User: The target is a DUF5615 domain-containing protein from the Bacteroidota/Chlorobiota group.

Target sequence: MKIVADESVDYEIVTSLRKNDYIVLAIDELMKSADDERVLNFALQENSMLITEDKDFGELVYRLKKAHLGIVLIRLSGLDSKSKSEIVIKSFKENFEIMKNSFSVISPNLTRIKK

Starting nanobody, numbered sequentially along the chain: QVQLVESGGGPVEAGGSLRLSCAASGRTSSNVILAWFRQAPGKEREFLSVLYWSVGYTSIADSVKGRFTMSRDPAKITVYLQMNGLKPEDTAVYYCAAGNKYNFDGRGDEDSYDDWGQGTQVTVSS

Co-folded model of the target and the binder:
């Protein structure tokens, strides 16, 4: 399964995931001015889970029960890019399979996963 | 504003293979997005594959996954559609289309593609 990163995701996270053998499709590299619906549809189309740092986007998808193959909301504001990347990589290595088709929130101290 | 020339179509026996080419010229850039579509008689135009030139990523429709592959020649703006295991239902006019990442709504959205080739006929005999 591939990963789609929307425009809100720190590029260091994208780079670190790629270095750890994850296939990451970065919206900034593929299309410009994509709205949230296009990003979500692109992730479905490309058989991908979606990662975002945009709380409103992530929670709206969850609350409205929109179709997805996994949503990962990254809540690491206030940390530098290196620290964010290390936490995200650790969480993905531990949780990738259960993050599929789930709504997940990565915080500094834990990852919450809701099926 | 992008000129697209398809080639490589023609008759082929069922089970056979063809390689289609699409050469792009004119006002091209690394931001170009190139796609293959087809239209069988009496049917709507169908998305087959897309290549995002800036990063070399390709995406392919589920209906042809495992049989068709899209590739490129980076020395010239040219893309290929390698078609294997051809079936009579693959008989169609095959079109190359060009869009760009600044105005792109999705791989199957025909309105995202500003320029289209004339098409090349593929006919698969049973």
């Amino acid at each position: 399964m591939k990963i789609v990163a929307d425009e809100s995701v720190d590029y260091e996270i994208v780079t670190s995931l790629r270095k750890n053998d994850y296939i990451v499709l970065a919206i900034d590299e593929l299309m410009k001015s994509a709205d949230d619906e296009r990003v979500l549809n692109f992730a479905l189309q490309e058989n991908s889970m979606l990662i975002t740092e945009d709380k409103d986007f992530g929670e709206l998808v969850y609350r409205l029960k929109k179709a997805h193959l996994g949503i990962v909301l990254i809540r690491l504001s206030g940390l530098d890019s290196k620290s964010k990347s290390e936490i995200v990589i650790k969480s993905f290595k531990e949780n990738f399979e259960i993050m599929k088709n789930s709504f997940s929130v990565i915080s500094p101290n834990l990852t919450r996963i809701k099926k | 504003q992008v000129q697209l020339v398809e080639s490589g179509g023609g008759p082929v026996e069922a089970g056979g293979s063809l390689r289609l080419s699409c050469a792009a010229s004119g006002r091209t850039s690394s931001n170009v997005i190139l796609a293959w579509f087809r239209q069988a008689p009496g049917k709507e135009r169908e998305f087959l594959s897309v290549l995002y030139w800036s990063v070399g990523y390709t995406s392919i429709a589920d209906s042809v996954k495992g049989r068709f592959t899209m590739s490129r020649d980076p020395a010239k703006i040219t893309v290929y559609l390698q078609m294997n295991g051809l079936k009579p239902e693959d008989t169609a006019v095959y079109y190359c289309a060009a869009g760009n990442k600044y105005n792109f709504d999705g791989r199957g959205d025909e309105d995202s593609y500003d320029d289209w080739g004339q098409g090349t006929q593929v006919t698969v005999s049973s």

Expert: The structures and binding effects that follow, however plausible, are computed and not measured.

User: Suppose the binder takes Y to E at position 52. What happens to binding?

Expert: It is predicted to weaken sharply. Y52, in CDR2, rests against target L30, and the variant cannot be placed reliably on the target. A charged carboxylate is probably a poor partner for that leucine.

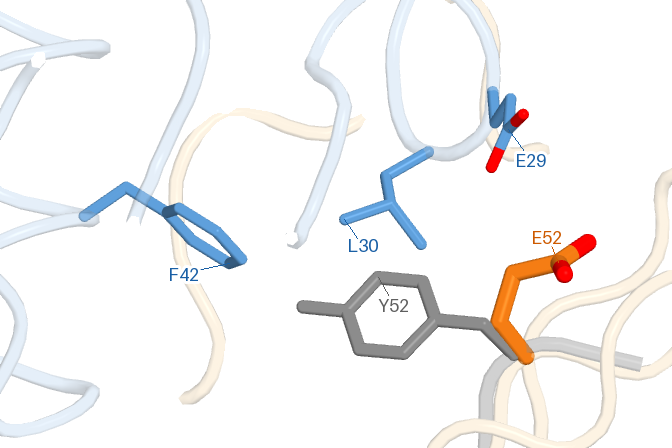
Y to E at position 52, overlaid on the earlier pose near target E29, L30 and F42, with the old side chain gray, the new one orange and target residues blue. Dashes in these pictures mark polar contacts in a single prediction; the text follows the consensus of the predictions, so the two can differ.

User: With Y to A at position 57, does binding suffer?

Expert: Yes, severely, in the prediction. Y57, also in CDR2, lies against target K2, L25 and E46 and hydrogen-bonds to E46. Alanine has neither ring nor hydroxyl, which may be why no dependable pose emerges.

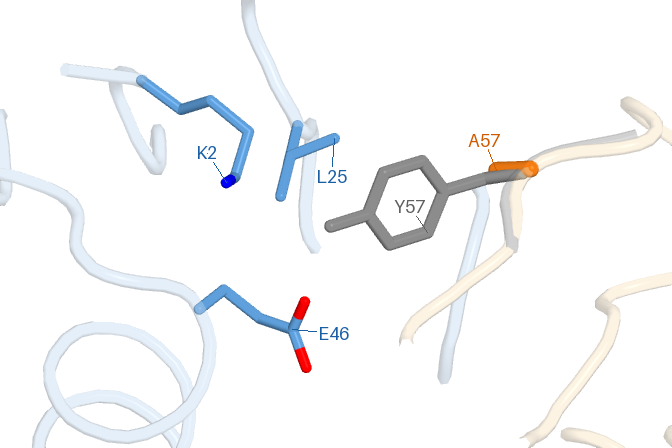
Y to A at position 57, overlaid on the earlier pose near target K2, L25 and E46.

User: Do Y to W at position 52 and K to I at position 101 make the binder less effective?

Expert: Yes, its predicted binding is far poorer. K101, in CDR3, contacts target L30 and K32 and shares a backbone hydrogen bond with K32, despite their like charges. The variant has no convincing pose, and this trial cannot separate the two changes.

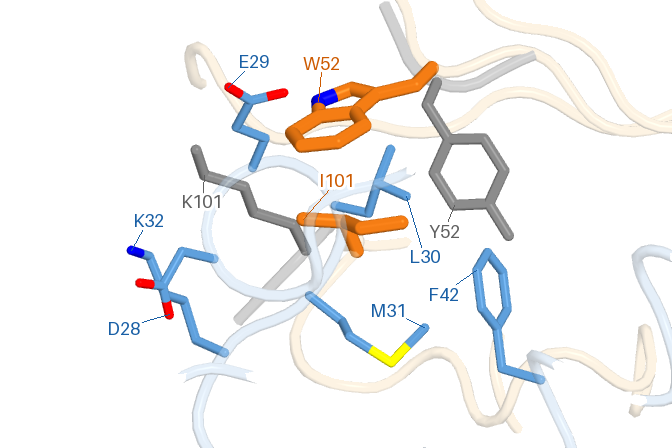
W52 and I101 replacing Y and K, overlaid on the earlier pose near target D28 to K32 and F42.

User: Is R to T at position 107 better, worse or the same as the template, the best design so far?

Expert: Much worse, as modelled, with no trustworthy pose. R107, in CDR3, leans on target Q45 and forms a salt bridge with E46. Threonine is neutral and probably too short to reach either.

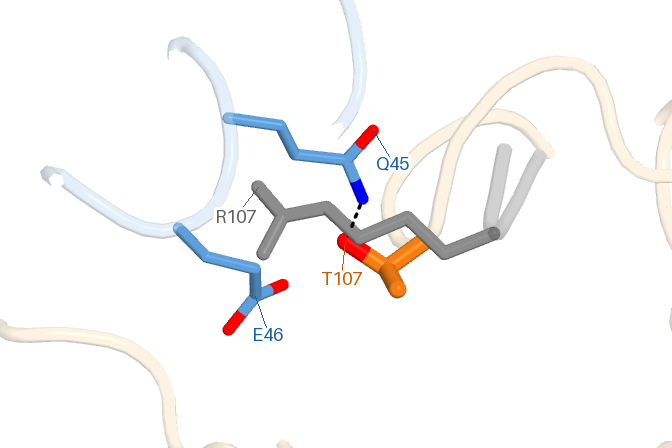
R to T at position 107, beside target Q45 and E46.

User: Suppose we introduce V to D at position 55 and D to N at position 105. What happens?

Expert: Predicted binding drops steeply, and the pose becomes uncertain. V55, in CDR2, grazes target E29 and L30, while D105, in CDR3, forms a salt bridge with target R38. The pair puts a negative charge near E29 and removes one near R38, so either change could be responsible.

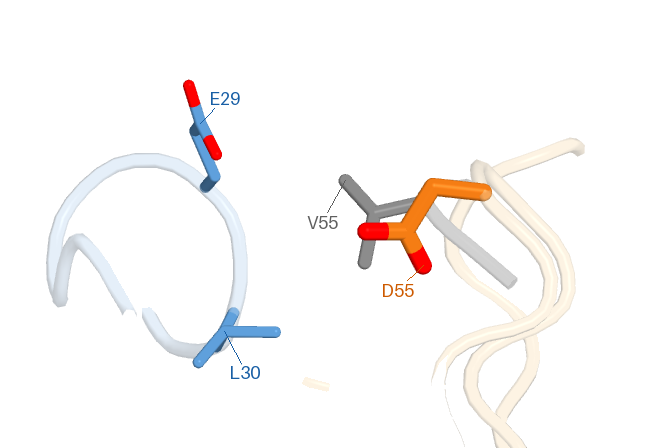
V to D at position 55, overlaid on the earlier pose near target E29 and L30.

User: If D to T at position 105 is made, does binding suffer?

Expert: No, it is predicted to improve, and this variant becomes the template. T105 still sits against target R38, without the salt bridge. That charge pair is evidently dispensable, though the contacts do not explain the gain.

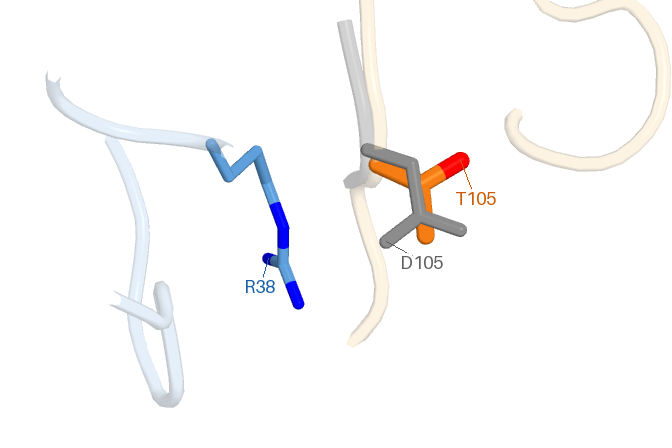
D to T at position 105, beside target R38.

User: Does Y to W at position 52 make the binder less effective?

Expert: No, it is modelled as more effective, and W52 joins T105 in the template. Tryptophan keeps the contact with target L30, reaches F42 and hydrogen-bonds to the L30 backbone. Its larger ring and NH group seem well suited to this hydrophobic patch.

Neighbors adjust too. Binder K101 trades its backbone bond with target K32 for a bond to the E29 backbone, binder S54 loses its own bond there, and binder F104 settles against target F42. The result casts suspicion on I101 in the earlier pair, although that variant still had D105.

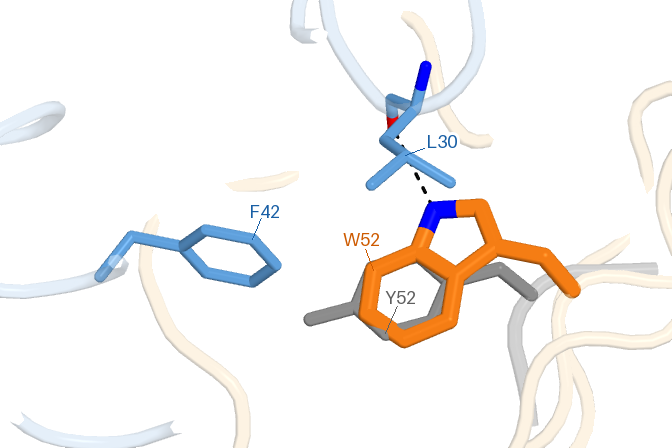
Y to W at position 52, beside target L30 and F42.

User: Is W to Y at position 52, with V to S at position 55, better, worse or the same?

Expert: Far worse, by prediction, with no reliable pose. The variant gives up tryptophan's extra contacts and the valine that now rests on target E29. It differs from the previous template only by S55, which suggests that valine's nonpolar bulk matters.

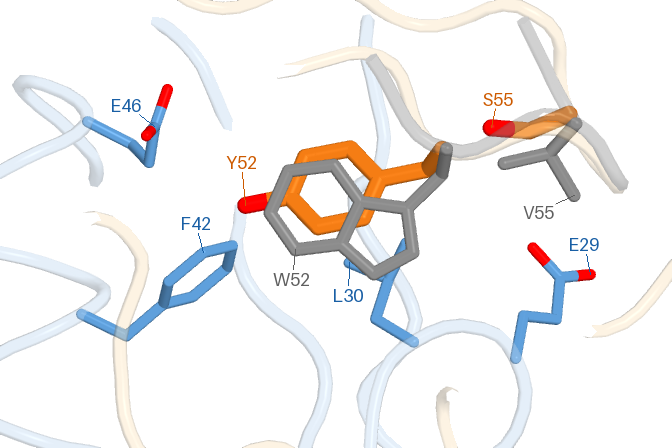
W to Y at position 52 and V to S at position 55, near target E29, L30, F42 and E46.

User: Suppose Y to N at position 57 goes in. What happens to binding?

Expert: It is expected to weaken greatly, and no clear pose emerges. Asparagine can form hydrogen bonds, but is probably too small to span target K2, L25 and E46 as tyrosine does.

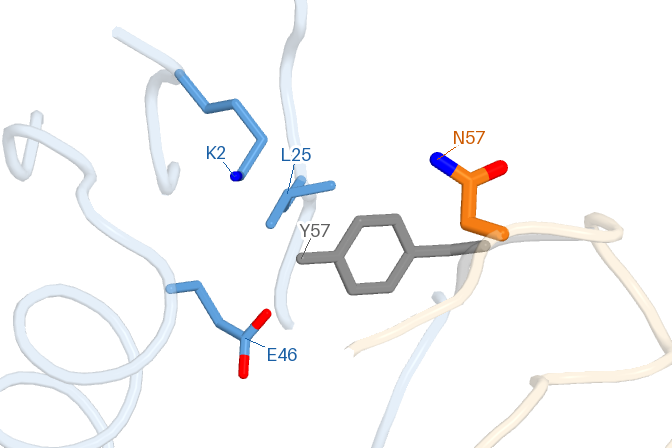
Y to N at position 57, overlaid on the earlier pose near target K2, L25 and E46.

User: With T to Q at position 105, does binding suffer?

Expert: Yes, predicted binding declines. T105 only brushes target R38 in the current template, and so does glutamine. The longer side chain gains nothing, but the contacts leave the loss unexplained.

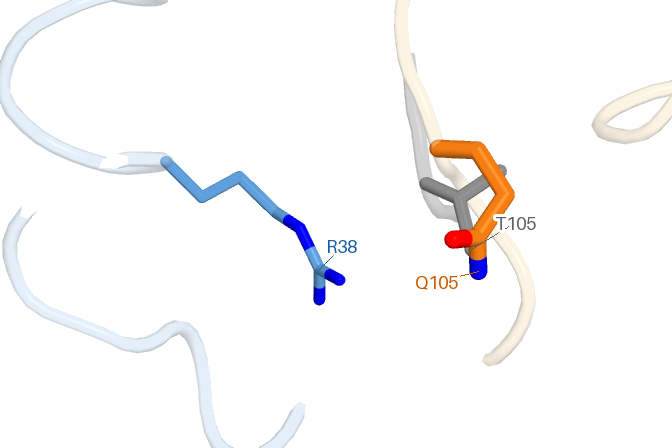
T to Q at position 105, beside target R38.

User: Does R to Y at position 107 make the binder less effective?

Expert: Yes, much less in the model, which finds no dependable pose. Tyrosine offers bulk that might lie against target Q45, but cannot replace the salt bridge to E46, so size alone seems insufficient.

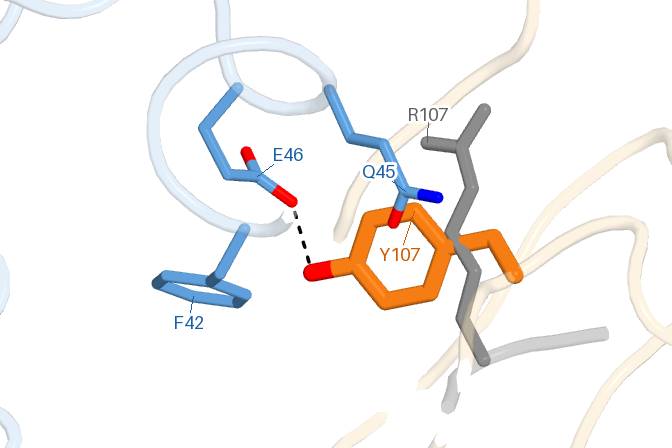
R to Y at position 107, beside target F42, Q45 and E46.

User: How does S to D at position 54, with Y to H at position 57, compare with the template?

Expert: It is predicted to bind worse. D54, like serine, hardly meets target E29, but brings a like charge nearby. H57 keeps the L25 contact and the hydrogen bond to E46, yet no longer packs against K2 or E46. Binder R107 also loses its salt bridge. Neither change can be blamed separately.

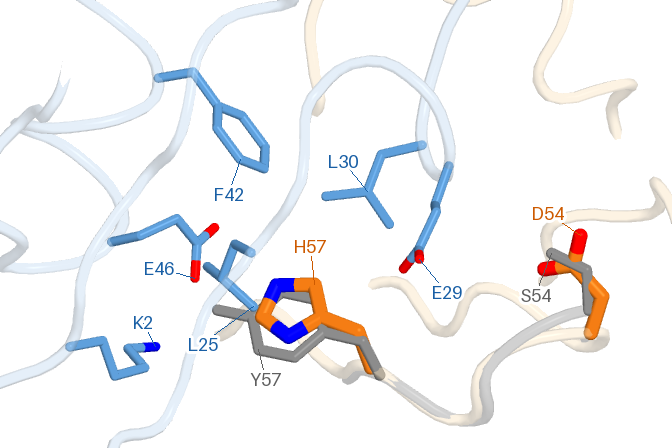
S to D at position 54 and Y to H at position 57, near target K2, L25, E29, L30, F42 and E46.

User: Suppose the change is Y to F at position 102. What happens?

Expert: Binding is expected to weaken. Either ring in this CDR3 position lies against target K32. Only the hydroxyl is removed, so it appears useful, although the contacts do not show why.

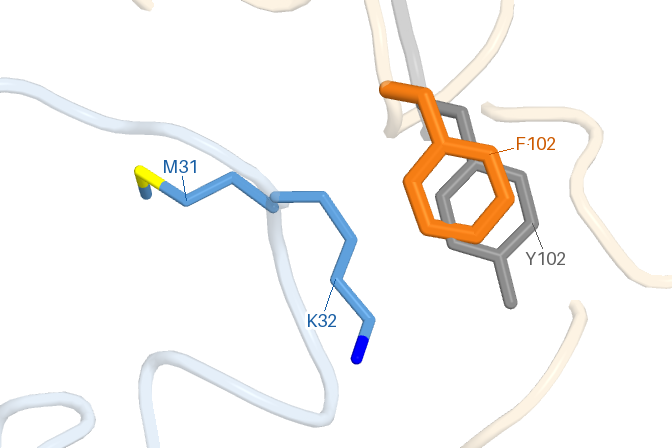
Y to F at position 102, beside target M31 and K32.

User: If K to F at position 101 is made, does binding suffer?

Expert: Yes, heavily, according to the prediction. Phenylalanine keeps the contacts with target E29 and L30 and adds M31 and K32, but loses the hydrogen bond to the E29 backbone. Binder F104 also comes away from target F42. Broader packing apparently cannot replace a positively charged donor beside this acidic stretch.

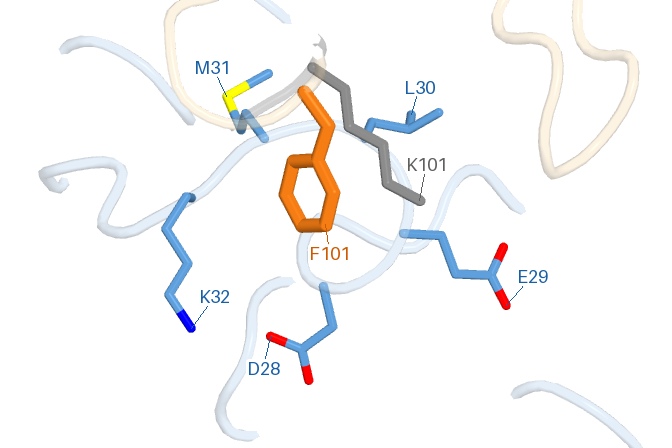
K to F at position 101, beside target D28 to K32.

User: Do Y to Q at position 57 and S to N at position 59 make the binder less effective?

Expert: Yes, far less, as computed, and the pose is unresolved. Y57 and S59 both hydrogen-bond to target E46 from CDR2. Losing the ring would fit the other results at 57, but N59 may contribute as well.

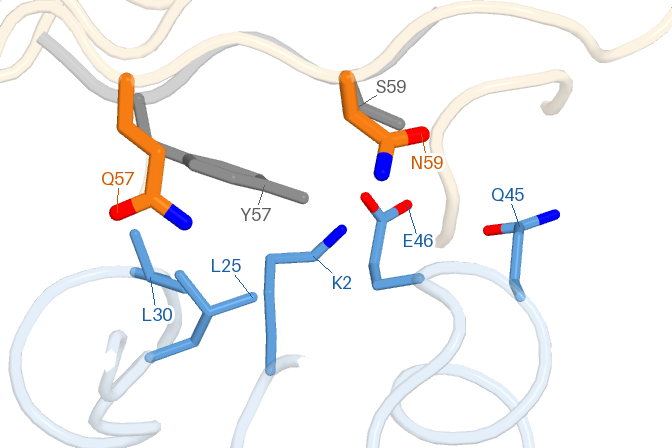
Y to Q at position 57 and S to N at position 59, overlaid on the earlier pose near target K2, L25, L30, Q45 and E46.

User: Is R to N at position 107 better, worse or the same?

Expert: Much worse in the prediction, again without a credible pose. Like threonine and tyrosine, asparagine is polar but neutral, which points to the salt bridge with target E46 as the missing piece.

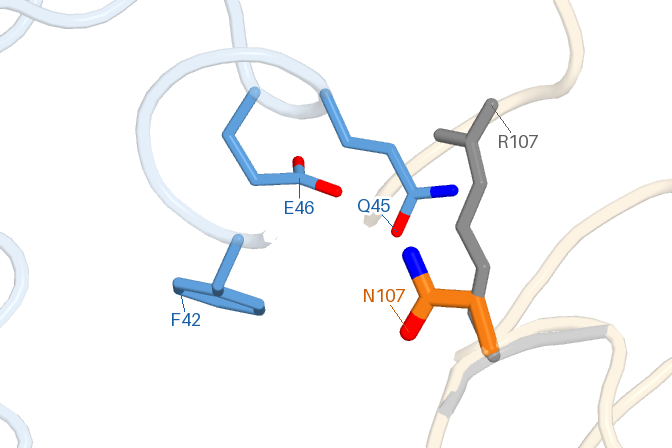
R to N at position 107, overlaid on the earlier pose near target F42, Q45 and E46.

User: Suppose we introduce S to N at position 54 and K to R at position 101. What happens?

Expert: Binding is predicted to improve, and both changes enter the template. N54 hydrogen-bonds to the backbone of target E29, a residue that serine only skims. R101 keeps lysine's contacts with E29 and L30 and bonds to the backbones of both D28 and E29. Both side chains plausibly reach backbone carbonyls more easily, but their separate contributions are unknown.

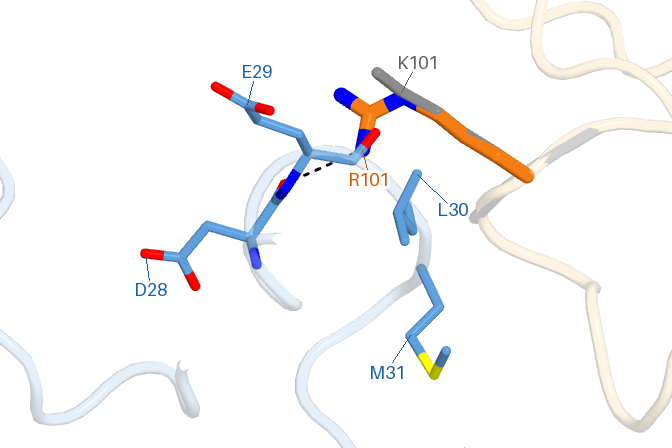
K to R at position 101, beside target D28, E29, L30 and M31.

User: Which design is best overall?

Expert: The one carrying W52, N54, R101 and T105. It is predicted to bind far better than the start, with a confidently modelled interface.

Its sequence: QVQLVESGGGPVEAGGSLRLSCAASGRTSSNVILAWFRQAPGKEREFLSVLWWNVGYTSIADSVKGRFTMSRDPAKITVYLQMNGLKPEDTAVYYCAAGNRYNFTGRGDEDSYDDWGQGTQVTVSS

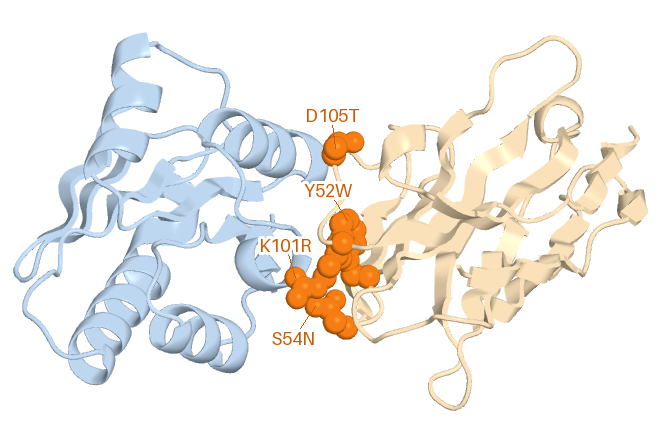
The whole final complex, with the target pale blue, the binder pale orange and side chains that differ from the start as orange spheres.

User: What does this target want from a binder?

Expert: The predictions favor a large aromatic at binder position 52, with tryptophan covering target L30 and F42, while binder F104 lies against M31 and F42. Around target E46, they favor tyrosine at 57, which also spans K2 and L25, and positively charged arginine at 107. Binder S59 adds a hydrogen bond there, though it is never changed alone.

Along the target's D28 and E29 backbone, they favor hydrogen-bond donors, with N54 and R101 as a pair and nonpolar V55 alongside. Tyrosine is preferred at 102, against target K32, and threonine at 105, where a salt bridge to target R38 appears unnecessary.

They argue against smaller side chains at 57, neutral ones at 107, hydrophobic replacements at 101, serine at 55 and glutamate at 52. Aspartate at 54 or 55, near target E29, is also suspect, though each appears only alongside another change.